# Nanobody substitutions against a pyridoxamine 5'-phosphate oxidase domain protein

The target is a pyridoxamine 5'-phosphate oxidase N-terminal domain-containing protein from Actinomycetota.

Target sequence: MIDDTVKQLAQQPNFAALSTLMPDGRPQTHVMWVDADDEHLIINTELHRQKARNVERDPRVTVTVIDRENPYHYAEVRGHVVEVVRGDEARAHIDQLSQKYFGQDYDPANIQTERVILRIQPDEVHVR

Starting nanobody, numbered sequentially along the chain: EVQLVESGGGLVQPGGSLTLSCAASGFTDTKAYSAWYRQAPGKKRELVAGINRDGSLHYDDSVKGRFTISRDNAKNSVYLQMNSLRAEDTAVYYCARLNSLGGRGLKLVWGQGTLVTVSS

Backbone model:
């Protein structure tokens, strides 16, 4: 079961900083849309992106979800990717995220390759 | 169908050593990311050590210098050498490996676990 505060922050239209590991061990961090279910943090990205390649090689990640109403309130989640989901589920999920953040389905013109879901299992949780 | 089977757990005195083995079957990628996790009673599962495709290693700070992860590609096996064992190392140890599902993606697969008890 995911921490309740982490779940609430991730299910609201807050932004997350996702850090993944480059081949040389240097972190790469991007601001992402985020989601959660009862077990996992959920990030949607594209198959060709460096962050997707990073987690295939080394699944360790950090996700910091920041309360956009109070940026001093945030959850730092150290975890690992347990699943990368391709196909129809990932394609439908980016529409759900777009509805959450922008109130409309995702513009398919912005898809270059294939949407993928990163399912992230928390290992450590730090809430501020 | 893929499977991971841990072995080598048991009862050992503080300061002792154990070698855990993780035998994989059904995996076509013998260099996929592999790791050892542990779960002590009443605690969450925690990462202990991992080995990347290129052979680079990472360890939790609590085991660094005492534990060594290694991989034998020919035997499709991953090992955890545990030295200078302490009572706080008592846990069920799980191996995990990323498995490719082809066009469906990737999934981390877990073994059933092997118990390590460090008791004076």
């Amino acid at each position: 079961m995911i921490d309740d505060t982490v779940k609430q922050l991730a299910q609201q239209p807050n932004f997350a900083a996702l850090s993944t590991l480059m081949p040389d061990g240097r972190p790469q961090t991007h601001v992402m849309w985020v989601d959660a279910d009862d077990e996992h943090l959920i990030i949607n990205t594209e198959l060709h992106r460096q962050k997707a390649r990073n987690v295939e090689r080394d699944p360790r990640v950090t996700v910091t979800v920041i309360d956009r109403e109070n940026p001093y309130h945030y959850a730092e989640v150290r975890g690992h990717v347990v699943e990368v989901v391709r196909g129809d589920e990932a394609r439908a999920h980016i529409d759900q995220l777009s509805q959450k953040y922008f109130g409309q389905d995702y513009d398919p013109a912005n898809i270059q390759t294939e949407r993928v879901i990163l399912r992230i299992q928390p290992d450590e949780v730090h809430v501020r | 169908e893929v499977q991971l089977v841990e072995s080598g757990g048991g009862l050992v005195q503080p300061g002792g050593s154990l070698t855990l083995s993780c035998a994989a079957s059904g995996f076509t990628d013998t260099k996929a990311y592999s790791a050892w996790y542990r779960q002590a009673p009443g605690k969450k599962r925690e990462l202990v050590a991992g080995i990347n495709r290129d052979g680079s290693l990472h360890y939790d700070d609590s085991v660094k210098g005492r534990f060594t992860i290694s991989r034998d590609n020919a035997k499709n096996s991953v090992y955890l050498q545990m030295n200078s064992l302490r009572a706080e190392d008592t846990a069920v140890y799980y191996c995990a490996r990323l498995n490719s599902l082809g066009g469906r993606g990737l999934k981390l697969v877990w073994g059933q676990g092997t118990l390590v008890t460090v008791s004076s």

All structures and outcomes here are computed, and none is confirmed by experiment.

## CDR3 along the target's strand

Adding serine in place of Gly103 to the binder should make binding tighter. The glycine only grazes target Arg86, while the serine grazes both Arg86 and Glu114, too little to explain the gain. This mutant becomes the reference, the best design so far and the base for further substitutions.

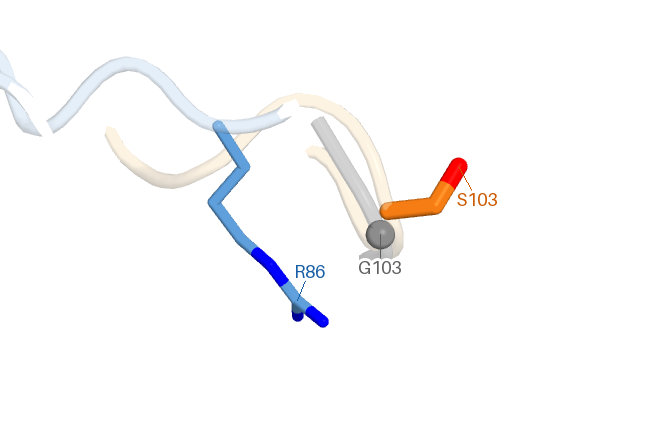
Serine in place of Gly103 near target Arg86, with the old residue gray, the new one orange and target residues blue. Only one of the repeated predictions is pictured each time, with dashes for its possible hydrogen bonds; the text follows the consensus of the predictions, so the two can differ.

The predicted effect on binding of isoleucine in place of binder Leu108 is essentially no change. Both isomers rest against target Val82 and share a main-chain hydrogen bond with it. The reference keeps leucine.

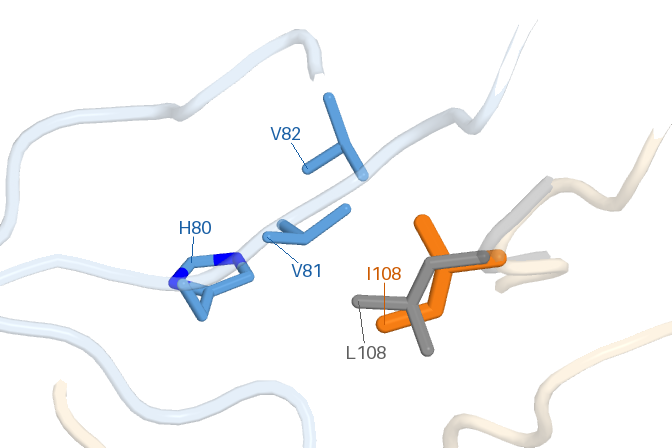
Isoleucine in place of Leu108, with target His80, Val81 and Val82.

## CDR1 and CDR3 around target Pro59 and the strand

With alanine in place of Tyr33, the binder is predicted to bind far less tightly. The tyrosine lies against target Arg57, Asp58 and Pro59, whereas the mutant has no reliable docking position. A methyl group probably cannot cover this surface as the ring does.

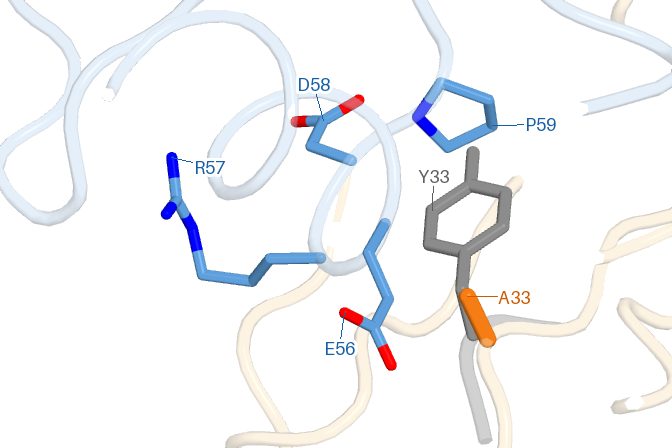
Alanine in place of Tyr33, with target Glu56, Arg57, Asp58 and Pro59.

Bearing tryptophan in place of Arg104, the binder is expected to bind much less strongly. The arginine's backbone hydrogen-bonds to that of target Arg86, but the mutant cannot be placed with confidence. A backbone contact alone does not explain why the side chain matters.

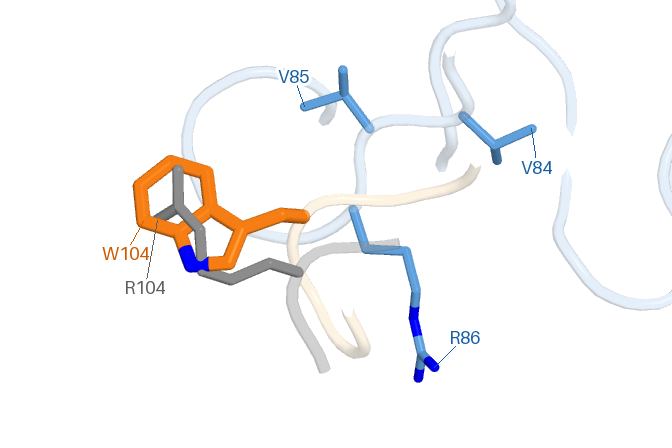
Tryptophan in place of Arg104, overlaid on the reference pose, with target Val84, Val85 and Arg86.

With tryptophan in place of binder Leu98, the modelled complex is more stable. Leucine leans only on target Glu56. Tryptophan keeps that contact, extends over Pro59, Val81 and Val82, and hydrogen-bonds to the backbone of Val55 and Glu56. The indole seems to suit this space between helix and strand by combining a broad nonpolar face with an NH donor. This mutant becomes the reference.

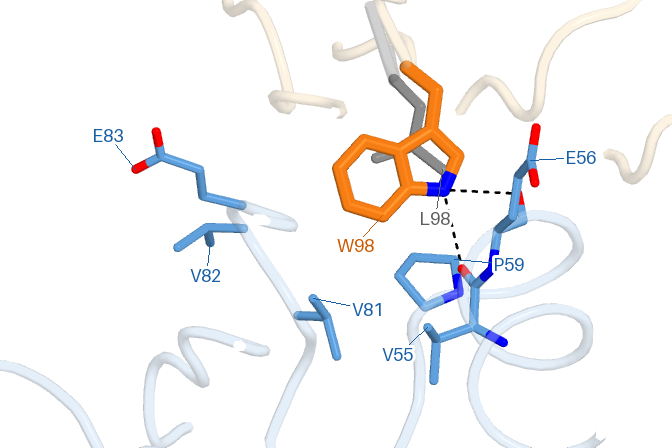
Tryptophan in place of Leu98, with target Val55, Glu56, Pro59 and Val81 to Glu83.

Predicted affinity for the mutant with phenylalanine in place of Leu108 stays about the same. The packing and backbone bond with target Val82 persist, and the ring also reaches Pro59 and His80. The extra contact brings no clear benefit, so leucine stays.

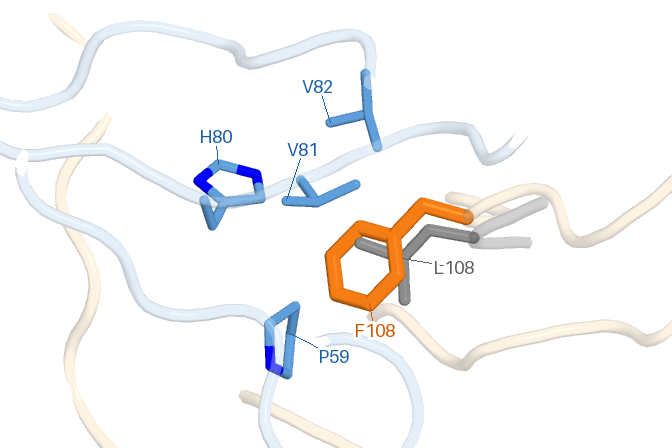
Phenylalanine in place of Leu108, with target Pro59, His80, Val81 and Val82.

Putting leucine in place of binder Gly105 should make binding much weaker. Glycine skims target Val84 and Arg86, while leucine presses on Glu83. Binder Trp98 loses its bond to target Val55 and its packing on Glu56, and binder Gly102 loses its backbone bond to target Arg86. A side chain here may force CDR3 to shift.

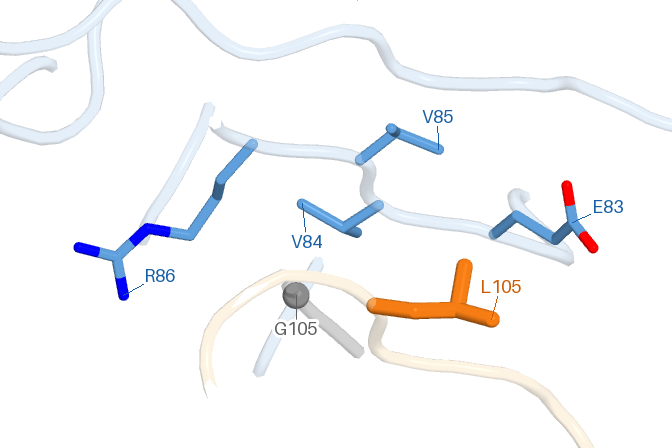
Leucine in place of Gly105, with target Glu83 to Arg86.

The computed result for lysine in place of binder Leu106 is a loss of affinity. Lysine retains the packing on target Glu56 and Val84 and the backbone bond to Val84, and adds a salt bridge with Glu56. However, binder Gly102 no longer bonds to target Arg86. The charge pair apparently does not repay that loss or the cost of replacing a nonpolar side chain.

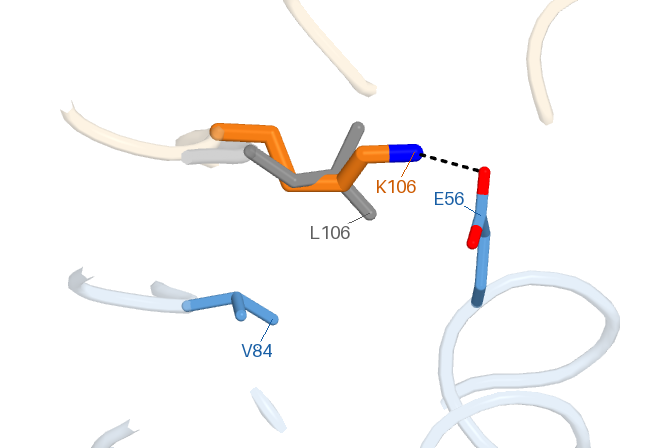
Lysine in place of Leu106, with target Glu56 and Val84.

With proline in place of Trp98, the binder is predicted to hold the target far less tightly, and no dependable pose emerges. Proline can neither span the target surface from Glu56 to Val82 nor donate hydrogen bonds as the indole does, and it may also distort the start of CDR3.

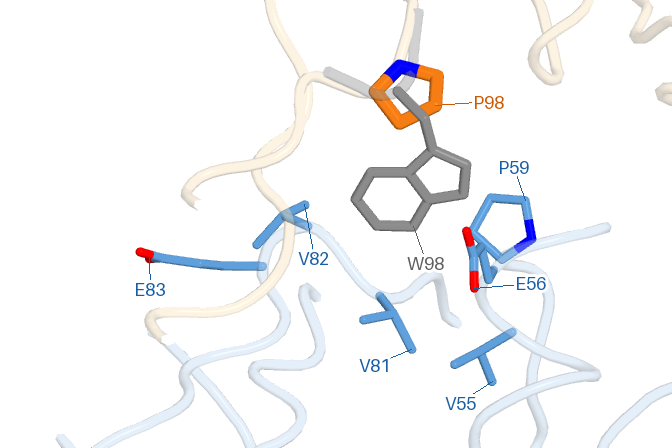
Proline in place of Trp98, overlaid on the reference pose, with target Val55, Glu56, Pro59 and Val81 to Glu83.

Bearing tryptophan in place of Arg104, now alongside Trp98, the binder is expected to bind less strongly. This time the backbone bond to target Arg86 survives, so the contacts leave the loss unexplained. Arginine is favored over tryptophan in both backgrounds.

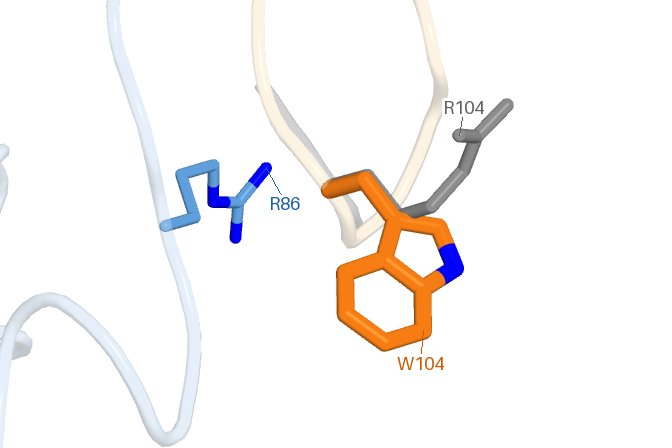
Tryptophan in place of Arg104, with target Arg86.

## CDR1 and CDR2 around target Arg57

With lysine in place of binder Tyr33, the modelled complex is far less stable. The tyrosine's fit against target Arg57, Asp58 and Pro59 gives way to an uncertain pose. A flexible, positive chain seems a poor substitute for a flat ring, even next to an aspartate.

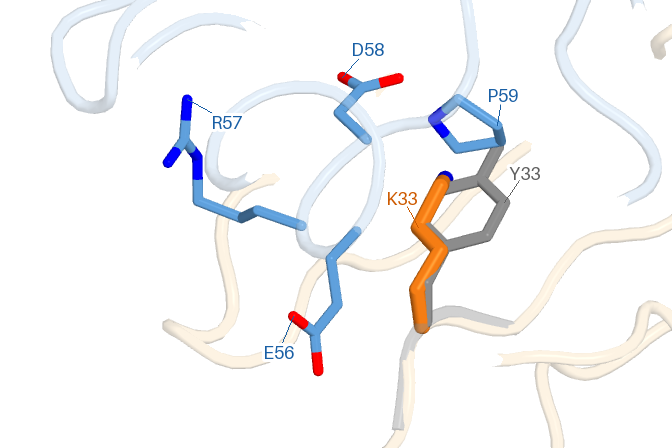
Lysine in place of Tyr33, overlaid on the reference pose, with target Glu56 to Pro59.

Predicted affinity for the mutant with tryptophan in place of Asp54 goes down sharply. Aspartate only brushes target Pro23, whereas tryptophan settles against target Arg57. The new contact does not explain the drop, although removing a negative charge near that arginine may contribute.

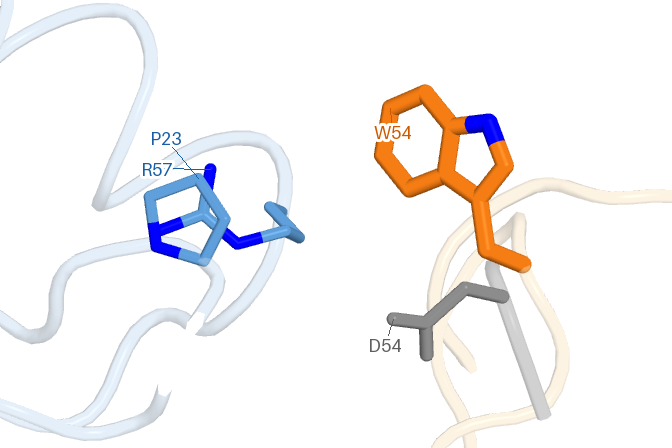
Tryptophan in place of Asp54, with target Pro23 and Arg57.

Introducing glutamate in place of binder Tyr33 should make binding much weaker. Without the ring on target Arg57, Asp58 and Pro59, the binder again finds no convincing position. Since both charges fare badly, the missing aromatic surface is the likelier cause.

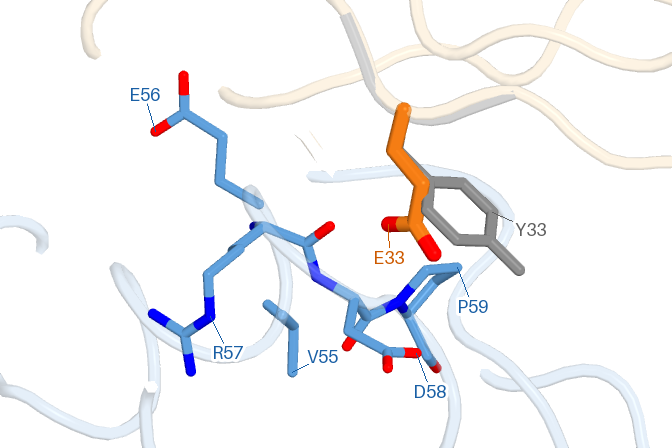
Glutamate in place of Tyr33, overlaid on the reference pose, with target Val55 to Pro59.

The binding prediction for alanine in place of binder Asn52 is a large gain. Asparagine sits against target Asp58, whereas alanine meets Arg57. That arginine also gains a salt bridge with binder Asp54 and a hydrogen bond with binder Ser56. The smaller side chain probably makes room for its CDR2 neighbors to engage the arginine. This mutant becomes the reference.

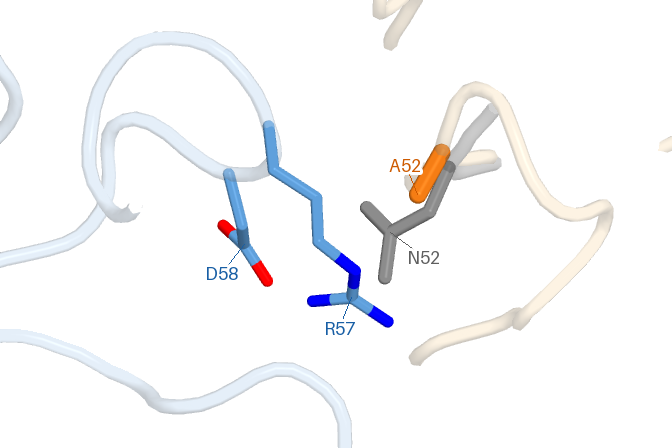
Alanine in place of Asn52, with target Arg57 and Asp58.

With tryptophan in place of Asp54, now alongside Ala52, the binder is predicted to bind far less tightly. The salt bridge to target Arg57 disappears, and tryptophan finds no lasting contact. Binder Ala52 and Ser56 also let go of the arginine, which suggests that the aspartate holds this cluster together.

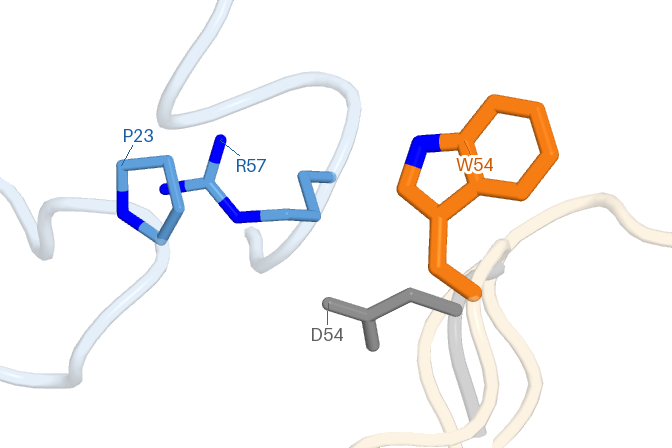
Tryptophan in place of Asp54, with target Pro23 and Arg57.

## CDR3 beside target Val84

Bearing glutamine in place of Gly105, the binder is expected to bind much less strongly. Faint contacts with target Val84 and Arg86 become faint contacts with Glu83, Val84 and Val85. Binder Gly102 loses its bond to target Arg86, and binder Asp54 and Ser56 lose theirs to target Arg57. Polar glutamine and nonpolar leucine both disrupt contacts elsewhere, so the loop probably depends on glycine's small size or backbone freedom.

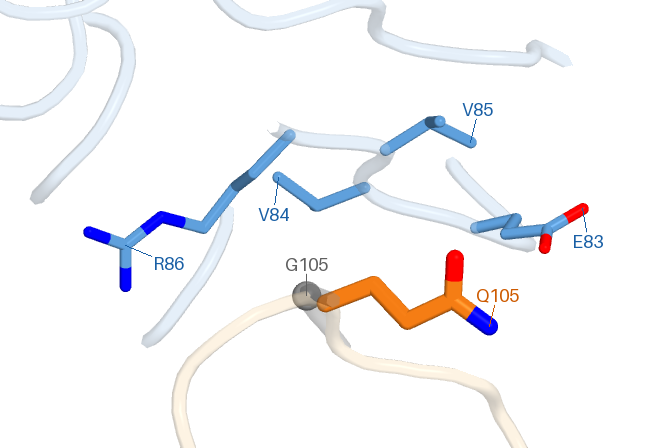
Glutamine in place of Gly105, with target Glu83 to Arg86.

## CDR1 beside the target's helix

With asparagine in place of binder Tyr33, the modelled complex is far less stable. Packing on target Arg57, Asp58 and Pro59 is traded for a hydrogen bond to the backbone of Glu56. Binder Tyr37 stops packing against target His80, and target Arg57 loses its contact with binder Ala52 and its salt bridge with binder Asp54. The ring may therefore help seat the wider interface.

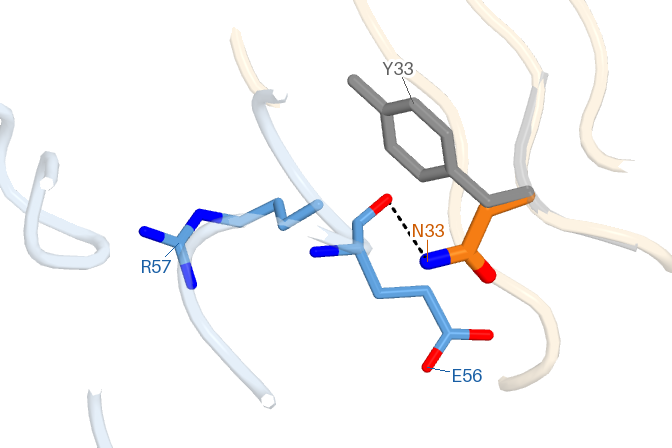
Asparagine in place of Tyr33, with the reference overlaid on the mutant's pose beside target Glu56 and Arg57.

## The whole interface

The best design carries serine in place of Gly103, tryptophan in place of Leu98 and alanine in place of Asn52. Its predicted binding is far better than that of the starting nanobody, and its interface is modelled with confidence.

Final sequence: EVQLVESGGGLVQPGGSLTLSCAASGFTDTKAYSAWYRQAPGKKRELVAGIARDGSLHYDDSVKGRFTISRDNAKNSVYLQMNSLRAEDTAVYYCARWNSLGSRGLKLVWGQGTLVTVSS

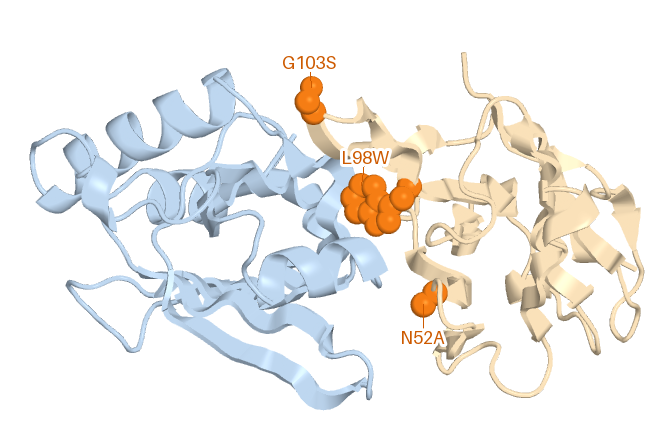
The final complex, with the target pale blue, the binder pale orange and the substituted side chains as orange spheres.

The predictions favor aromatic cover where the target's helix runs out toward Pro59: tyrosine at binder position 33, and tryptophan at 98 to reach across to the strand. Around target Arg57, they favor a small alanine at binder position 52, an acidic Asp54 and a hydrogen-bonding Ser56.

Along target Val82 to Arg86, the favored binder pairs its backbone through Arg104, Leu106 and Leu108, with serine at 103 and glycine at 105. Position 108 accepts leucine, isoleucine or phenylalanine about equally. Binder Tyr37 contacts target His80, binder Leu47 and His58 contact target Arg60, and binder Lys107 contacts target Glu83, but alternatives at those positions are untested.

The predictions disfavor small or charged replacements for binder Tyr33, proline at 98, leucine or glutamine at 105, lysine at 106, and tryptophan at 54 or 104. They also argue against gaining a new contact at the expense of those already in place.